# Side-chain swaps in a minibinder against NusG

The starting design is a 70-residue minibinder that lays two helices against the transcription termination/antitermination protein NusG. All structures and binding effects described here are model predictions, and experiments might show something different.

Target sequence: MESHEKRWYVLHTYSGYENRVKSNLESRAQSMGMEDYIFRVVVPEEEVRQVKDGQAKETIEKTFPGYVLVEMVMTDQAWYIARNTPGVTGFLGSHGGGSKPTPLLPEEVDRIMKRMGTETTVSDIDVKEGDTVKVIAGSFANMTAKVVEVDHEKQKIKATVEMFGRETAAELGFDQIDTF

Starting design: SDEVERHARRRLRYHFEDLGGYPRSAEELERFFRLFYALALPVLAQIYGVPEERVRRILERMREYLRRLQ

Modelled complex:
Amino acid sequence: MESHEKRWYVLHTYSGYENRVKSNLESRAQSMGMEDYIFRVVVPEEEVRQVKDGQAKETIEKTFPGYVLVEMVMTDQAWYIARNTPGVTGFLGSHGGGSKPTPLLPEEVDRIMKRMGTETTVSDIDVKEGDTVKVIAGSFANMTAKVVEVDHEKQKIKATVEMFGRETAAELGFDQIDTF
Amino acid sequence: SDEVERHARRRLRYHFEDLGGYPRSAEELERFFRLFYALALPVLAQIYGVPEERVRRILERMREYLRRLQ
């Protein structure tokens, strides 16, 4: 009659242990009969196109290193199983003194999962509208620019550079800028 | 930037609603923000594709604002 509510939580792990934690937690949940309390365990990753020295490289990379997402009902037993899984250092948003961890908001889950559904990310630069970047190539080299628009599909930004007291529009490739 | 700040404010309100109100002392406020930073920094940085340092600056402004309300 009473429904239990699944929420997503973030586990912190030792660096490089994310997939091991996923496997261990899934195995422990099954062997301990906790399939009604611990459901999905996700290591966020995506196919990433990186530009390094002018060369594009496509790899599968973790988008959230050191963290693992777990969909679970937060009971004392489920908490204990997850927290004591080898490689887990704790839940994010927990005091560690017995307070319940804070779950992700639904919108946060949706956005993290949406990025995982993308076949290829064509940007290796975390640049957003309004950011300031350094131009490292082209006519505006060594100047700073304010980002107006980011086109991840074309791997270009539209930005403004201040010259002679005026803003000049520039279109820059991701390989022509560097973030501070 | 504006989107990151609006999101951070929503998460902050969620935490306060879950706690039953604002922290009642400077010590409680600092403990709260330590936990809030631990979750909000990596999550917001990941979602919006921005450096954690940029998120930290936004959270520092929120922290300073709340300190003044104490």

The binder's first helix follows the target loop from Thr102 to Leu105 and offers arginines to target Glu107 and Glu108. Its second helix covers target Phe64, Tyr67, Leu92 and Leu104, reaching from His95 to Arg111.

## Step 1: Asp18Tyr and Gln46Tyr

Binder Asp18, in the first helix, has no lasting contact. Gln46, in the second, touches target Phe64 and hydrogen-bonds to the Thr63 backbone. With tyrosine at both positions, the design ranks far better and becomes the running best.

Tyr18 lies against target Lys100, Thr102 and Pro103 and bonds to the Pro101 backbone. Tyr46 meets target Pro44, Phe64 and Ile112 and bonds to Thr63 and Arg115. The rings probably bury more surface, though their contributions cannot be separated.

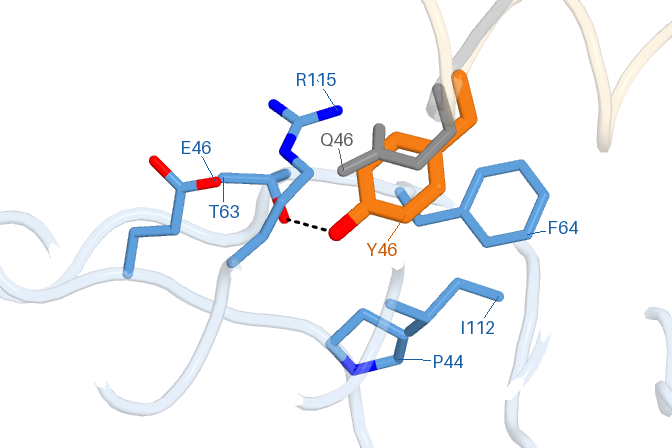
Gln46Tyr, with the old side chain gray and the new one orange, among target residues in blue, including Thr63, Phe64, Ile112 and Arg115. In every panel, a dashed line is a polar contact in that particular model; the description keeps to bonds found in a majority of the models.

## Step 2: Pro42Asp

Binder Pro42, in the second helix, rests against target Phe64 and Tyr67. Aspartate here is predicted to be deleterious, so proline stays. The new residue touches both rings and adds a hydrogen bond to Tyr67, which probably fails to repay the cost of stripping water from a charge.

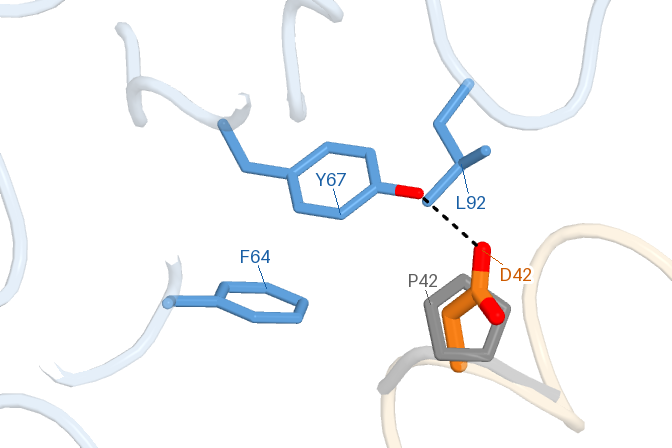
Pro42Asp beside target Phe64, Tyr67 and Leu92.

## Step 3: Tyr18Phe

This swap removes the hydroxyl from binder Tyr18, which lines the target loop from Lys100 to Pro103. It is predicted to be neutral, and tyrosine is retained. Phe18 keeps only the contact with target Pro103, suggesting that the hydrogen bond to Pro101 is dispensable.

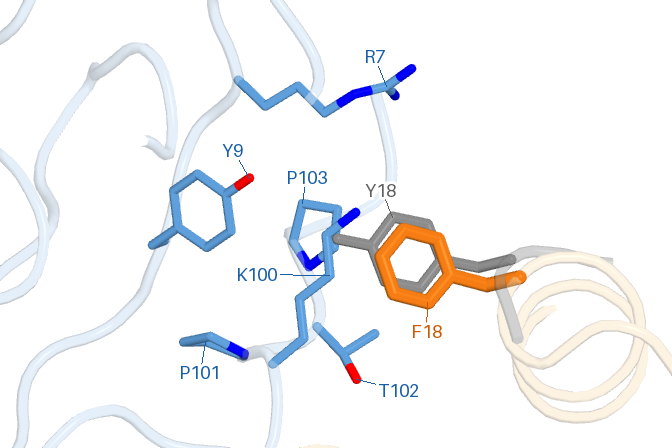
Tyr18Phe with target Arg7, Tyr9 and Lys100 through Pro103.

## Step 4: Tyr18Asp and Pro42Val

Binder Tyr18, on that same target loop, returns to aspartate, while Pro42, against target Phe64 and Tyr67, becomes valine. The pair ranks far worse and is dropped. Asp18 only grazes target Thr102, whereas Val42 keeps both aromatic partners and adds target Val10. Loss of the ring is the likelier cause, but valine may share the blame.

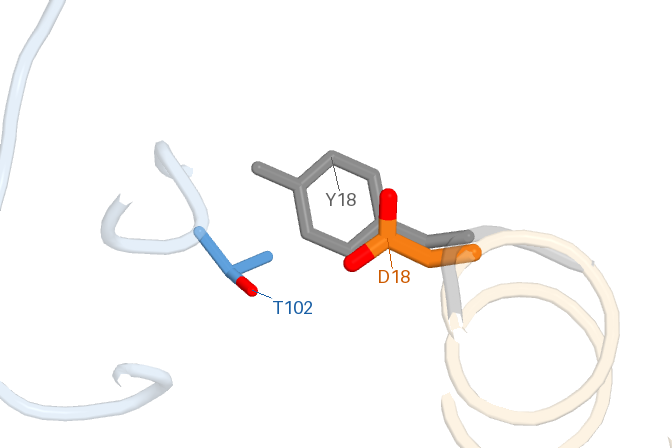
Tyr18Asp near target Thr102, with the old binder overlaid on the new pose.

## Step 5: Leu35Ser

Binder Leu35, in the second helix, leans on target Gly93, Ser94 and His95. With serine, the design is predicted to bind more tightly and becomes the running best. Ser35 merely brushes those residues, and binder Leu39 now reaches target Gly93. A small side chain may let this polar loop settle more comfortably.

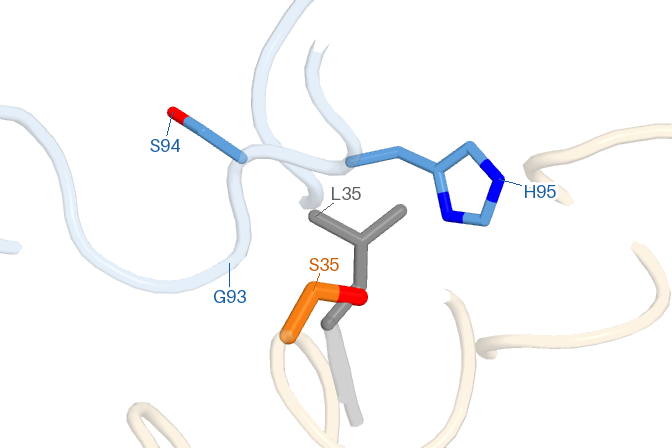
Leu35Ser facing target Gly93, Ser94 and His95.

## Step 6: Leu39Ser and Tyr48Ser

Two residues of the binder's second helix become serine: Leu39, which touches target Val10, Leu92 and Gly93, and Tyr48, which lies against target Arg111. By the model, the variant is less likely to bind, and it is set aside. Ser39 retains only target Leu92, and Ser48 has no persistent partner. Lost packing at either site could explain the decline.

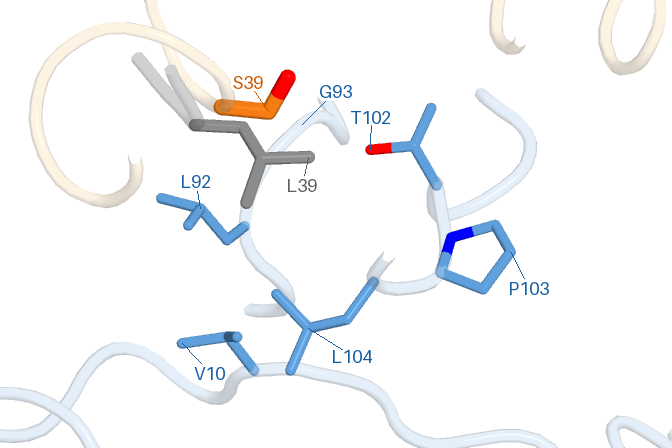
Leu39Ser amid target residues including Val10, Leu92 and Gly93.

## Step 7: Tyr18Glu and Pro42Val

Glutamate replaces binder Tyr18 along target Pro101 to Pro103, and valine again replaces binder Pro42 beside target Phe64 and Tyr67. This design is predicted to bind far more weakly, so the running best stands. Glu18 trades the loop contacts for a salt bridge to target Arg7, while Val42 adds target Leu92. An ion pair seems a poor substitute for the ring, although valine's own effect remains unknown.

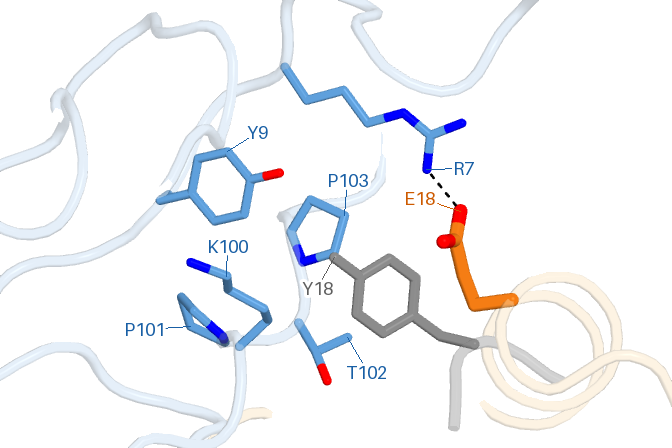
Tyr18Glu with target Arg7, Tyr9 and Lys100 through Pro103.

## Step 8: Leu19Gln and Phe32Met

Binder Leu19, in the first helix, and Phe32, in the second, both touch target His95. Swapping them for glutamine and methionine is predicted to be beneficial, and both changes enter the running best.

Gln19 hydrogen-bonds to target Thr102 and the Lys100 backbone, while Met32 makes no lasting contact. Binder Tyr18 now bonds to target Lys100 instead of Pro101. The amide plausibly suits the loop's exposed polar groups, but neither swap is tested alone.

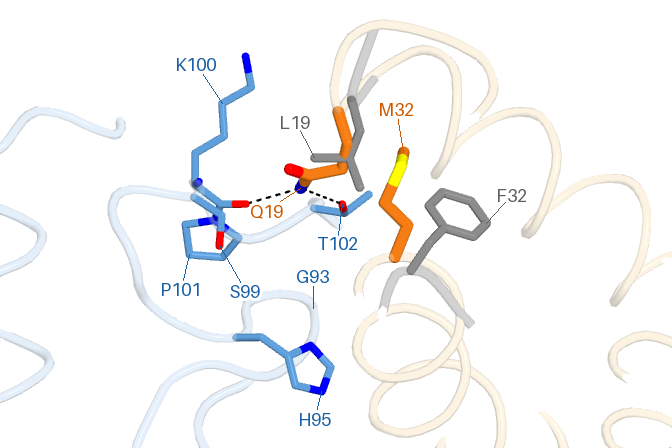
Leu19Gln and Phe32Met near target His95, Lys100 and Thr102.

## Step 9: Arg31Glu and Ile47Arg

In the binder's second helix, Arg31, which skims target His95, becomes glutamate. Ile47, seated against target Glu108, Arg111 and Ile112, becomes arginine. The result ranks worse and is not kept. Glu31 touches target His95 and bonds to the Gly96 backbone, but Arg47 keeps only target Arg111, a like charge. Repulsion and lost packing may outweigh the new bond.

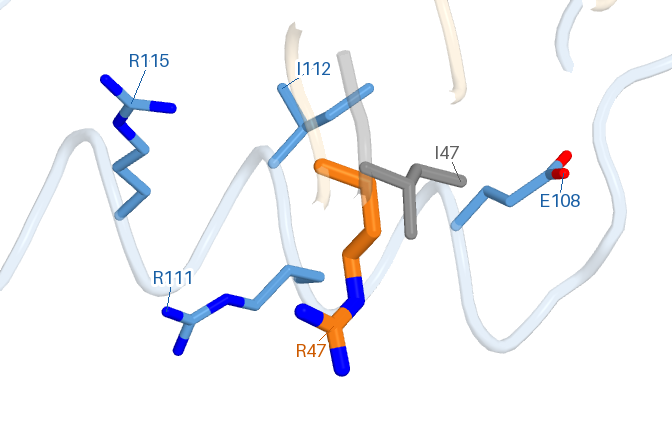
Ile47Arg beside target Glu108, Arg111, Ile112 and Arg115.

## Step 10: Arg34Gln

Binder Arg34, in the second helix, has no regular partner on the target. Glutamine is predicted to be neutral and is not adopted. It finds no partner either, which probably explains the indifference.

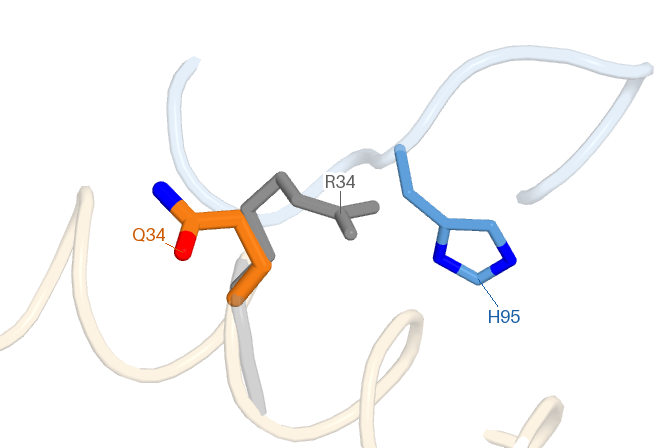
Arg34Gln shown with target His95.

## Step 11: Arg11Val and Leu39Glu

Binder Arg11, in the first helix, forms a salt bridge with target Glu108, touches Leu105 and bonds to the Pro103 backbone. Binder Leu39 sits among target Val10, Leu92, Gly93 and Thr102. With valine and glutamate in their places, the design is far less likely to bind, by the model, and is discarded.

Val11 keeps only target Leu105. Glu39 touches target Leu92 and brings its charge near Glu108. That target glutamate thus loses a positive partner and gains a negative neighbor, and either change could be costly.

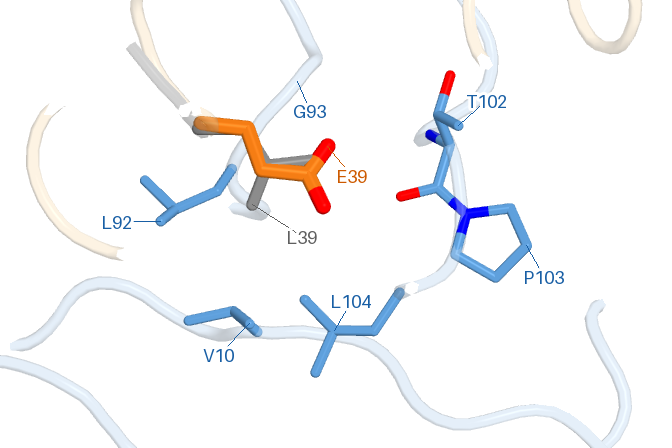
Leu39Glu amid target residues including Val10, Leu92 and Leu104.

## Step 12: Tyr46Phe

Binder Tyr46 contacts target Thr63, Phe64, Ile112 and Arg115. Phenylalanine ranks about the same, and tyrosine stays. Phe46 keeps these neighbors but loses the hydrogen bond to Thr63, so the ring appears to matter more than its hydroxyl.

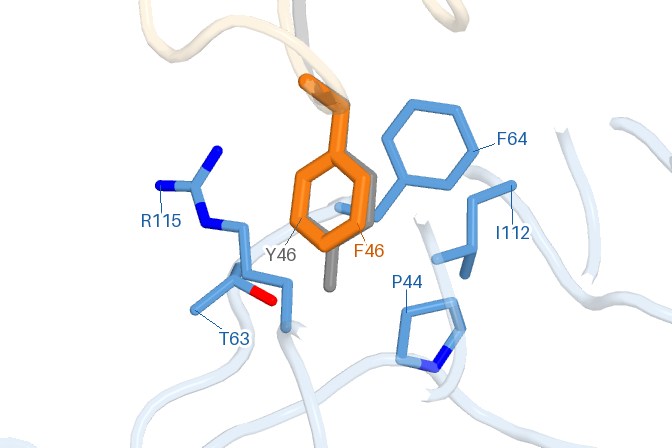
Tyr46Phe among target Thr63, Phe64, Ile112 and Arg115, with the old binder overlaid on the new pose.

## Step 13: Arg34Asn and Ser35Gly

The binder's unengaged Arg34 becomes asparagine, and Ser35, beside target Gly93 to His95, becomes glycine. Together they are predicted to be neutral and are not carried forward. Asn34 stays free, and Gly35 only skims the loop. This fits the idea that smallness is what counts at position 35.

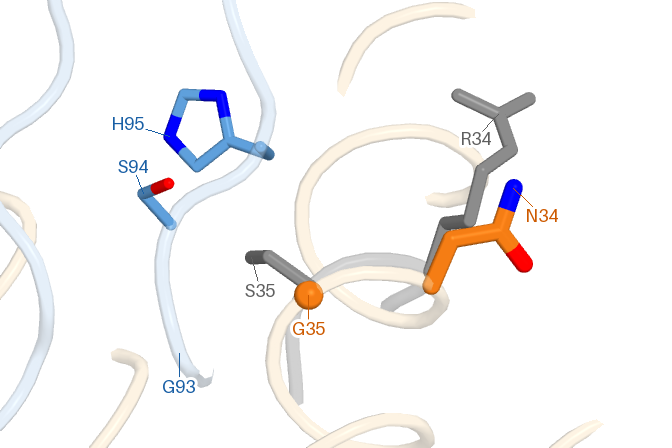
Ser35Gly and Arg34Asn with target Gly93, Ser94 and His95.

## Step 14: Arg10Lys and Arg34Gln

Lysine replaces binder Arg10, a first-helix residue paired with target Glu107, while glutamine replaces the free Arg34. The ranking hardly moves, and the running best stands. Gln34 remains unengaged, and Lys10 preserves the salt bridge, suggesting that either positive side chain serves.

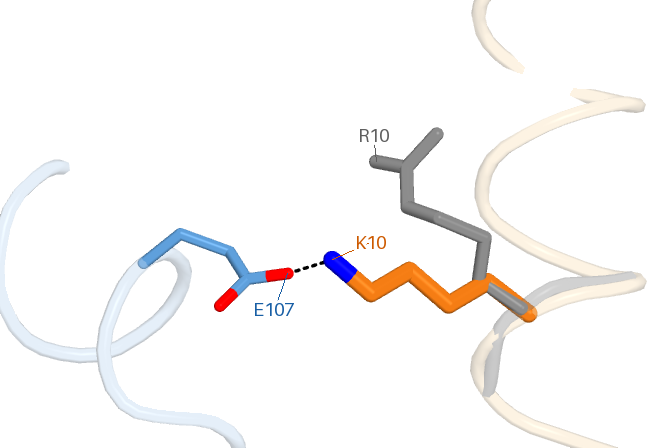
Arg10Lys opposite target Glu107.

## Step 15: Arg34Asp

This swap reverses the charge of binder Arg34, still without a target partner. It is predicted to be neutral, and arginine remains. Asp34 also forms no lasting contact, so charge here seems unimportant.

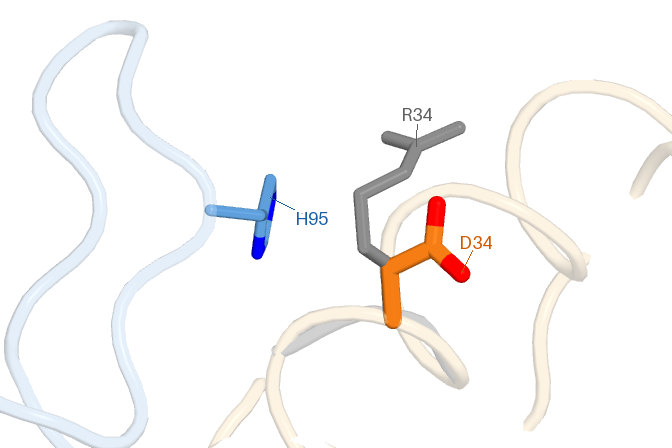
Arg34Asp shown with target His95.

## Step 16: Arg34Asn and Tyr48Phe

Asparagine again replaces the binder's free Arg34, and phenylalanine replaces Tyr48, which touches and hydrogen-bonds to target Arg111. The variant ranks about level with the running best and is not adopted. Asn34 stays free, while Phe48 still lies against target Arg111, implying that the lost bond adds little.

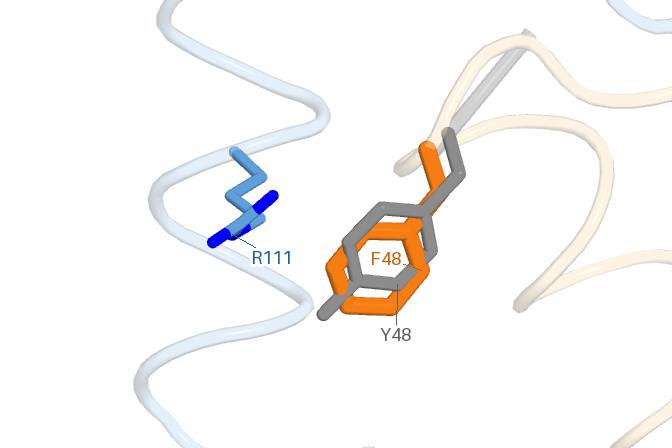
Tyr48Phe beside target Arg111.

## The resulting design

The overall best is the design from step 8, which carries Asp18Tyr, Leu19Gln, Phe32Met, Leu35Ser and Gln46Tyr. It ranks far better than the start, and its interface is predicted with confidence.

Final sequence: SDEVERHARRRLRYHFEYQGGYPRSAEELERMFRSFYALALPVLAYIYGVPEERVRRILERMREYLRRLQ

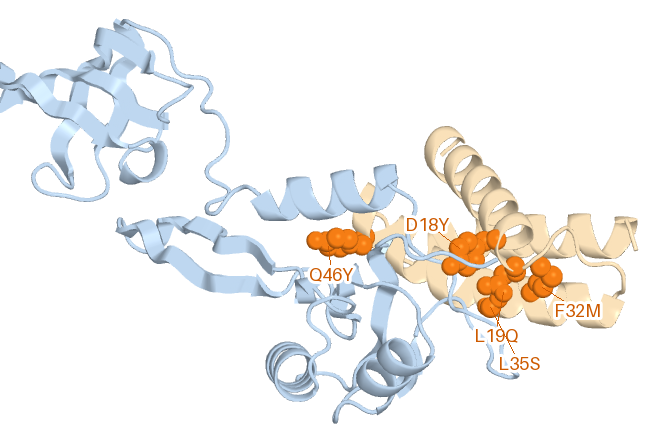
The whole final complex, with the target pale blue, the binder pale orange and side chains that differ from the start as orange spheres.

## What NusG wants from a binder

The predictions favor aromatic rings at binder position 18, against the target loop around Pro103, and position 46, beside target Phe64 and Ile112. Tyrosine and phenylalanine serve about equally at each, as they do at position 48. A small residue is favored at 35, and so is glutamine at 19 when accompanied by methionine at 32.

The best-ranked designs also keep nonpolar side chains at binder positions 39, 42 and 47, and positive ones at 10 and 11 facing target Glu107 and Glu108, although most of this evidence comes from paired swaps. Position 34 tolerates every replacement tried. The predictions argue against aspartate at 42 and against combinations that put an acid at 18 or 39, place arginine at 47, or trim both 39 and 48 to serine.